# Mutational analysis of a minibinder against hexitol phosphatase A

The target is hexitol phosphatase A from Eubacteriales.

Target sequence: MKMTTVLFDLDGTLLPMDNDEFTRGYFRLLTLKLAPHGYDPKQLTAAIWAGMAAMVKNHGSRSNEEAFWEDFLEHYGEKAEADKPLFEEFYRREFQEARKLCGYNPQAAETVHALKEMGIRTGLATNPIFPAVATEARIRWAGLEPSDFELCTTYENTGLCKPDPDYYRDIADRMKVSPKECVMVGNDVTEDMAARKAGMQVFLLTDCLINREHEDIERYPHGSFKEFWDFFDISRFL

Starting binder sequence: STEELLQELIAKGKFPFVFDDDDDDDVLDVVEENYGEKSKETIKAFFDSGITVNELQSRLISAWWKFVRQ

All structures and binding effects described here are computed predictions, not measurements.

## 1. Pro16Trp

Pro16Trp leaves the design a stronger predicted binder. The starting sequence cannot be placed reliably on the target, and the new loop tryptophan makes no consistent contact, so the contacts do not explain the gain. This mutant becomes the template, the best design so far, in which further mutations are made.

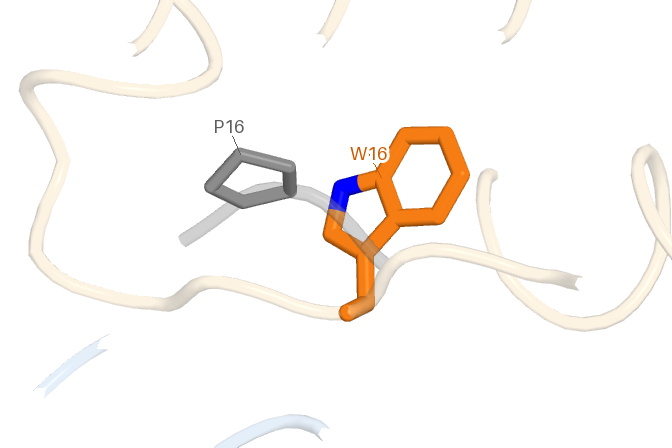
Pro16Trp, with the old binder superposed on the new pose, the old side chain gray and the new one orange; target residues, elsewhere blue, are too distant to draw. Here and below, any dashes link polar atoms that lie close in one sampled model; the text counts only contacts that most of the models share.

## 2. Thr2Val, Phe15Pro, Trp64Phe and Arg69Tyr

Provided Thr2Val, Phe15Pro, Trp64Phe and Arg69Tyr are present, the binder's hold is predicted to tighten. In helix 4, Arg69 lies against target Pro163 and forms a salt bridge with Glu191. Tyr69 keeps both neighbours, adds target Val56, Lys162 and Thr190, and hydrogen-bonds to Asn127 and Glu191. A ring tipped with a hydroxyl plausibly suits this partly polar patch, although its effect is not isolated.

Phe64 retains the tryptophan's packing against target Trp49, Met52 and Ala53. Position 15 still meets target Trp49, and position 2 remains outside the interface. All four mutations are carried forward.

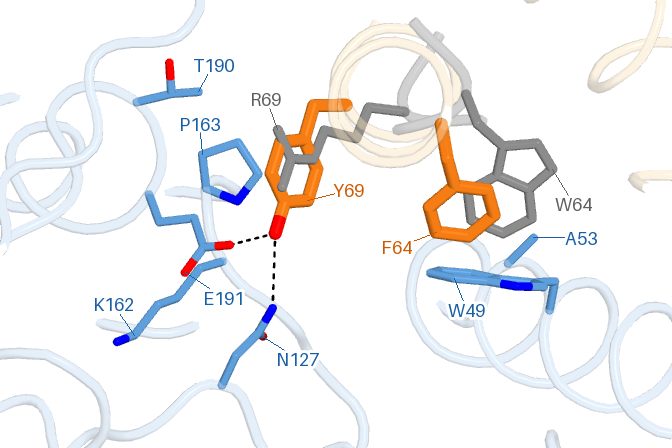
Arg69Tyr and Trp64Phe with target Trp49, Ala53, Asn127, Lys162, Pro163, Thr190 and Glu191.

## 3. Lys14His, Trp16Pro and Phe17Leu

With Lys14His, Trp16Pro and Phe17Leu, predicted binding goes up sharply. Packing against target Trp49 passes from loop position 17 to the restored Pro16, which also forms a backbone hydrogen bond to it. Position 14 makes no lasting contact in either form. Target Arg24 gains hydrogen bonds with binder Asn54 and the Phe19 backbone, and a salt bridge with Asp22.

Because replacing Pro16 was favourable in the starting sequence, any benefit of proline probably depends on its neighbours; consecutive prolines may stiffen the loop usefully. This mutant becomes the template.

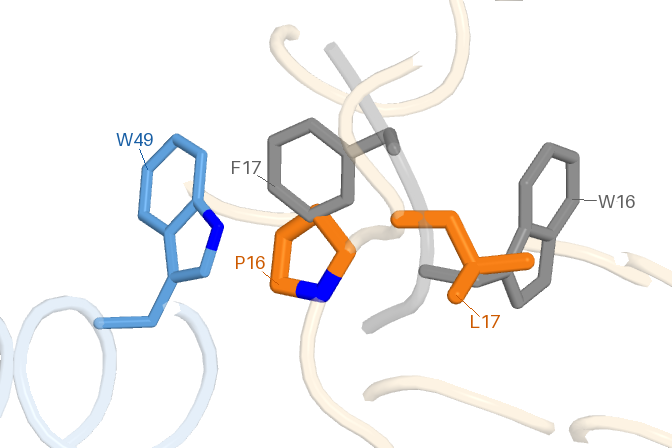
Trp16Pro and Phe17Leu beside target Trp49, with the old binder superposed on the new pose.

## 4. Asp21Tyr, Asn34Lys and Val68Asn

The Asp21Tyr, Asn34Lys and Val68Asn mutant shows much poorer predicted binding. Val68 in helix 4 rests against target Ala53 and Val56, whereas asparagine keeps only Ala53, suggesting that an amide fits this nonpolar patch badly. Positions 21 and 34 at most graze the target, but the polar bonds from binder Phe19, Asp22 and Asn54 to target Arg24 disappear. The template is retained.

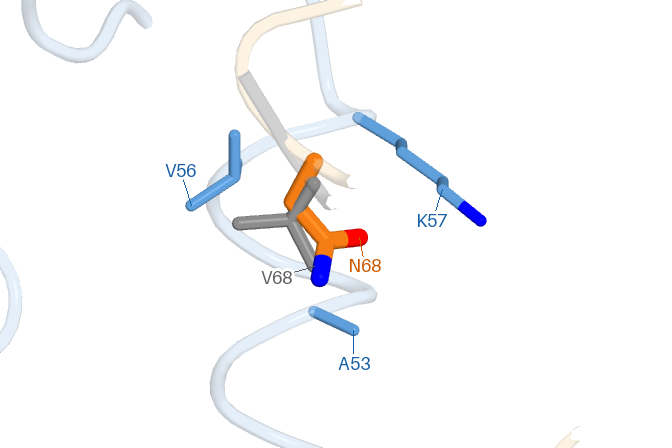
Val68Asn with target Ala53, Val56 and Lys57.

## 5. Asn54Asp, Ile61Val, Phe64Asn and Val68Glu

Given Asn54Asp, Ile61Val, Phe64Asn and Val68Glu, binding is expected to be greatly diminished. In the template, Asn54 bonds to target Arg24, Ile61 meets target Asp20 and Thr23, and Phe64 and Val68 cover target Trp49, Met52, Ala53 and Val56. The mutant has no reliable binding mode, probably because the hydrophobic face of helix 4 becomes smaller and more polar. None of the mutations is kept.

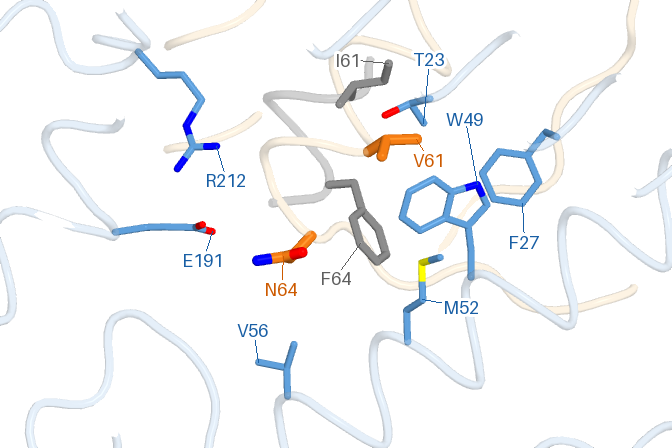
Ile61Val and Phe64Asn among target residues including Thr23, Phe27, Trp49, Met52 and Val56.

## 6. Gln57Leu and Tyr69Arg

Gln57Leu with Tyr69Arg appears to impair modelled binding severely. Leu57, like glutamine, lies against target Arg24. Arg69 keeps target Pro163 and forms a salt bridge with Glu191, but gives up the tyrosine's contacts with Val56 and Asn127. The charge pair may be a poor substitute for the ring, though Leu57 could share responsibility. The template stands.

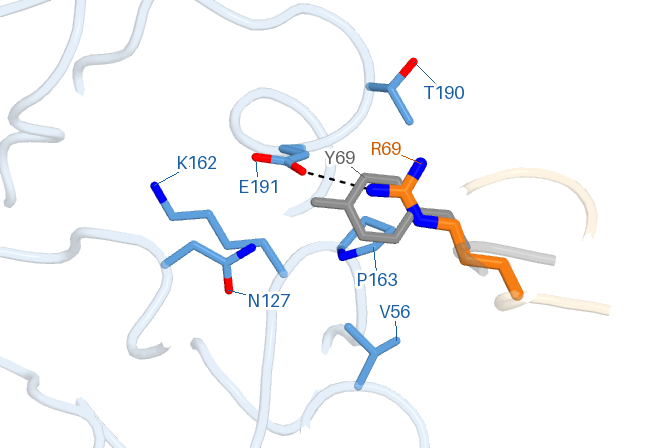
Tyr69Arg with target Val56, Asn127, Lys162, Pro163, Thr190 and Glu191.

## 7. Phe19His, Ile61Tyr and Ser62Ala

Phe19His, Ile61Tyr and Ser62Ala leave the design a far weaker predicted binder. Tyr61 adds target Arg24 and Trp49 to the isoleucine's contacts, but the binder loop loses its backbone hydrogen bonds to those same residues, and His19 settles against target Pro41. The bulky tyrosine may be displacing the loop. Ala62 also loses the serine's hydrogen bond to target Arg212. The mutant is set aside.

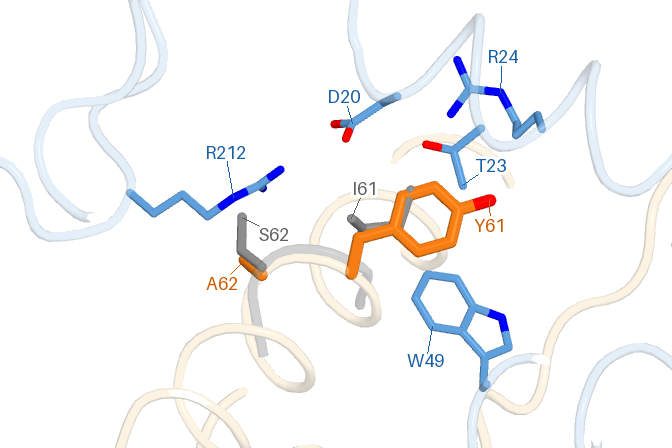
Ile61Tyr and Ser62Ala with target Asp20, Thr23, Arg24, Trp49 and Arg212.

## 8. Leu5Phe and Lys66Leu

Provided Leu5Phe and Lys66Leu are present, the binder's hold is expected to tighten. Position 5 in helix 1 has no persistent target contact before or after. Leu66, like lysine, lies against target Arg212 and Glu213, and may cover their aliphatic portions without placing a positive charge near the arginine. Binder Trp65 gains target Trp49, while Tyr69 gains target Thr190 and loses Val56 and Asn127. Both mutations enter the template, their separate contributions unresolved.

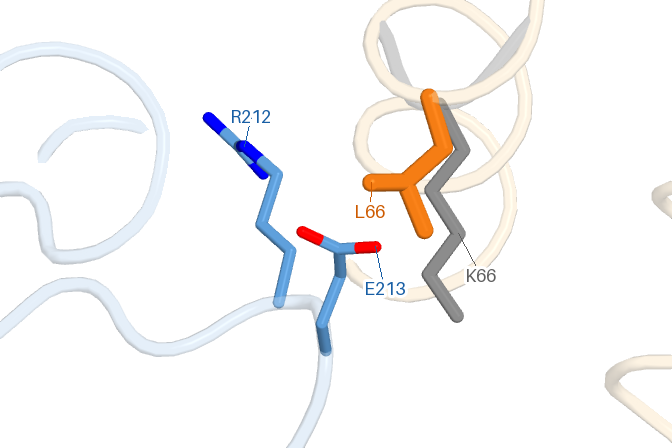
Lys66Leu with target Arg212 and Glu213.

## 9. Val18Asp, Asn54Ser and Val68Leu

With Val18Asp, Asn54Ser and Val68Leu, predicted binding goes down steeply. Loop residue Val18 nestles among target Arg24, Phe27, Thr45 and Trp49, whereas aspartate only brushes Arg24, probably because burying a carboxylate there is costly. Ser54 loses the asparagine's hydrogen bond to target Arg24. Leu68 preserves packing against target Ala53 and Val56, making it a less likely cause. The template is unchanged.

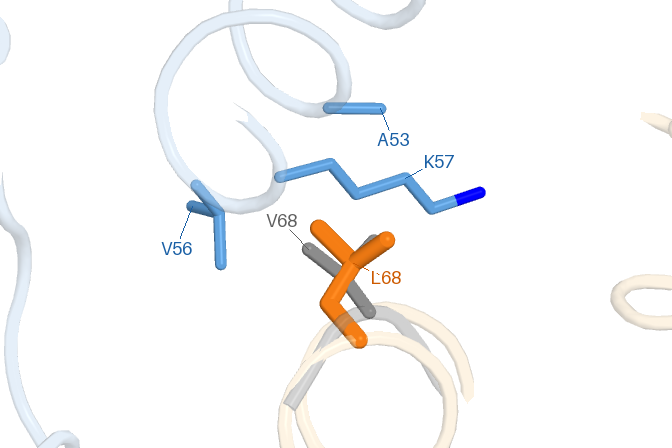
Val68Leu with target Ala53, Val56 and Lys57.

## 10. Pro15Lys

The Pro15Lys mutant shows essentially unchanged predicted binding. Proline contacts target Ala46, and the longer lysine also reaches Trp49 and Ala50, while binder Glu33 loses its salt bridge to target Lys42. These changes may offset each other. Pro15 stays.

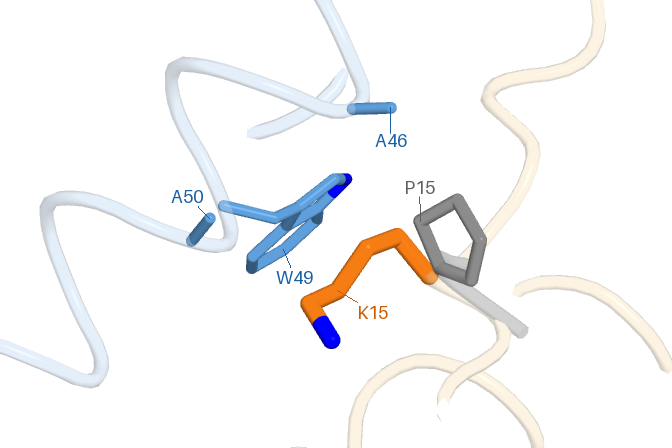
Pro15Lys with target Ala46, Trp49 and Ala50.

## 11. Val27Leu and Asn34Asp

Given Val27Leu and Asn34Asp, both in helix 2, much weaker binding is expected. Asp34 turns a glancing contact with target Lys42 into a salt bridge, and position 27 stays off the interface. However, binder Val18 loses target Trp49, and Phe19 and Asp22 lose their bonds to target Arg24. An indirect disturbance of the loop may outweigh the new charge pair. Neither mutation is kept.

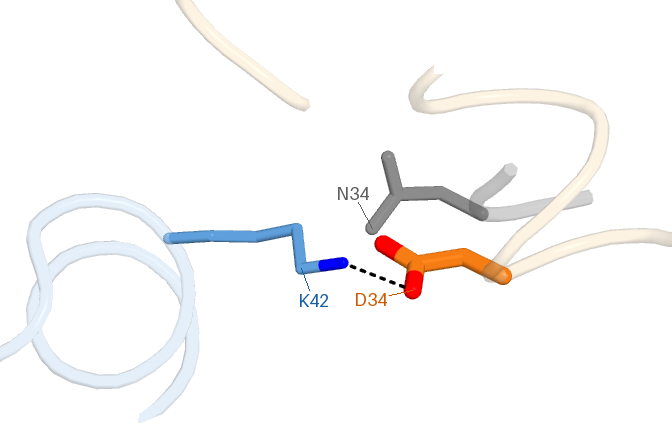
Asn34Asp with target Lys42.

## 12. Leu28Ala, Asn34Asp, Asn54Asp and Leu66Lys

Leu28Ala, Asn34Asp, Asn54Asp and Leu66Lys together appear to impair computed binding greatly. The binder shifts, taking Pro15 and Pro16 off target Ala46 and Trp49. Asp54 lacks the hydrogen bond to target Arg24, Lys66 leaves target Arg212 and Glu213, and Asp34 finds no stable partner. Position 28 does not engage the target in either form, though shortening it might disturb the binder's own packing. The template is retained.

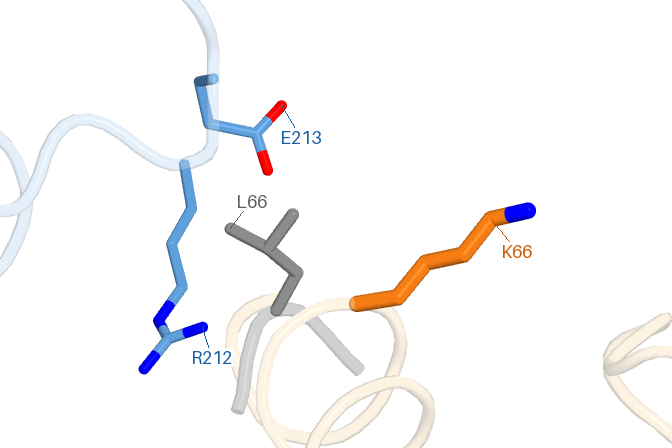
Leu66Lys with target Arg212 and Glu213.

## 13. Asp22Glu

Asp22Glu leaves the design about as good a predicted binder. The longer side chain loses the salt bridge to target Arg24, suggesting that this loop charge pair contributes little by itself. Asp22 remains in the template.

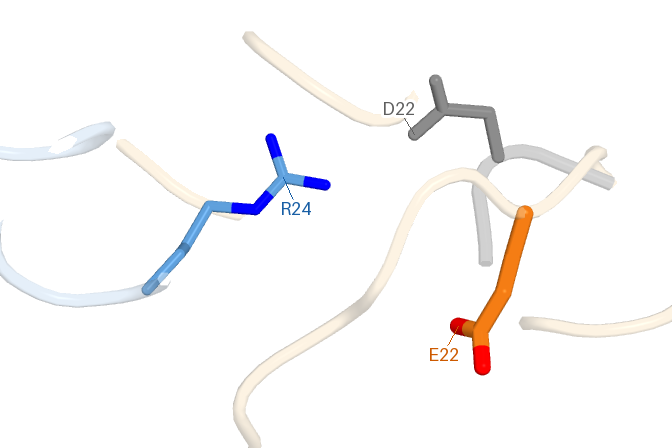
Asp22Glu with target Arg24.

## 14. Glu32Leu, Asn34Ala, Leu66Lys and Tyr69Arg

When Glu32Leu, Asn34Ala, Leu66Lys and Tyr69Arg are present, the binder's hold is predicted to loosen greatly. Lys66 and Arg69 form salt bridges with target Glu213 and Glu191, respectively, but give up packing against target Arg212 and Thr190. Positions 32 and 34 make no lasting contact, and the loop loses interactions with target Arg24 and Trp49. Added charge pairs again seem unable to compensate, and the mutant is dropped.

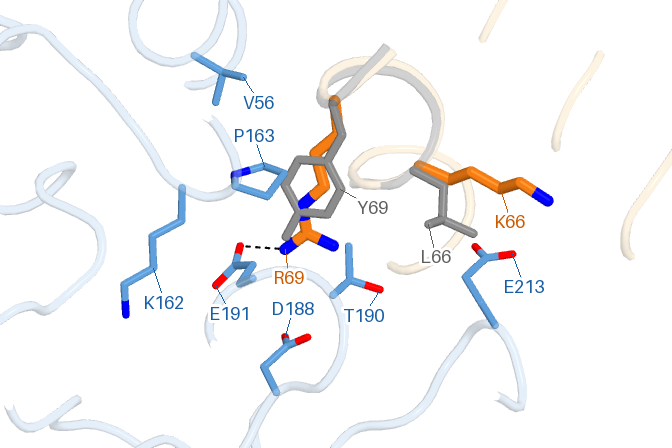
Tyr69Arg and Leu66Lys among target residues including Pro163, Thr190, Glu191 and Glu213.

## 15. Gln7Leu, Thr42Glu and Tyr69Arg

With Gln7Leu, Thr42Glu and Tyr69Arg, predicted binding goes down sharply. Binder positions 7 and 42 remain outside the interface. Arg69 pairs with target Glu191 but loses Thr190, while Trp65 leaves target Arg212 and the loop loses bonds to target Arg24. Every mutant restoring Arg69 fares much worse, which implicates this mutation without isolating it. The template stands.

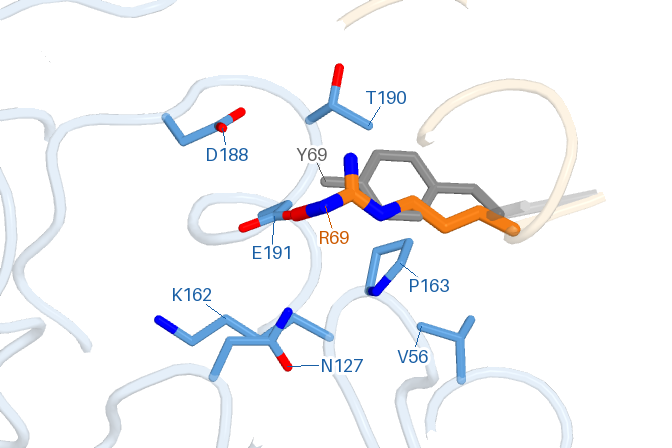
Tyr69Arg among target residues including Lys162, Pro163, Asp188, Thr190 and Glu191.

## Final design and target preferences

The best design is mutant 8, predicted to bind far better than the start. It carries Thr2Val, Leu5Phe, Lys14His, Phe15Pro, Phe17Leu, Trp64Phe, Lys66Leu and Arg69Tyr.

Final binder sequence: SVEEFLQELIAKGHPPLVFDDDDDDDVLDVVEENYGEKSKETIKAFFDSGITVNELQSRLISAFWLFVYQ

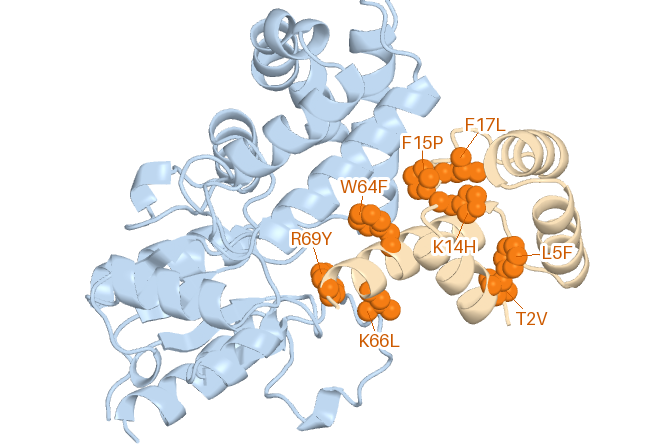
The final complex, with the target pale blue, the binder pale orange and side chains that differ from the start as orange spheres.

The predictions, drawn mostly from combined mutations, favour an interface carried by a loop and helix 4. In the loop, they favour Pro16 against target Trp49, a small hydrophobic residue at 18, and backbone hydrogen bonds from positions 16 and 19 to target Trp49 and Arg24. Lys15 and Glu22 are tolerated.

In helix 4, they favour nonpolar Ile61, Phe64, Trp65 and Val68 along the target surface formed by Thr23, Trp49, Met52, Ala53 and Val56. Around these, they favour neutral Asn54 and Ser62 bonding to target Arg24 and Arg212, leucine at 66, and tyrosine at 69 against target Pro163, Thr190 and Glu191. They argue against polar side chains at 18, 64 and 68, a bulky ring at 61, and salt bridges gained at the expense of packing or the loop's backbone bonds.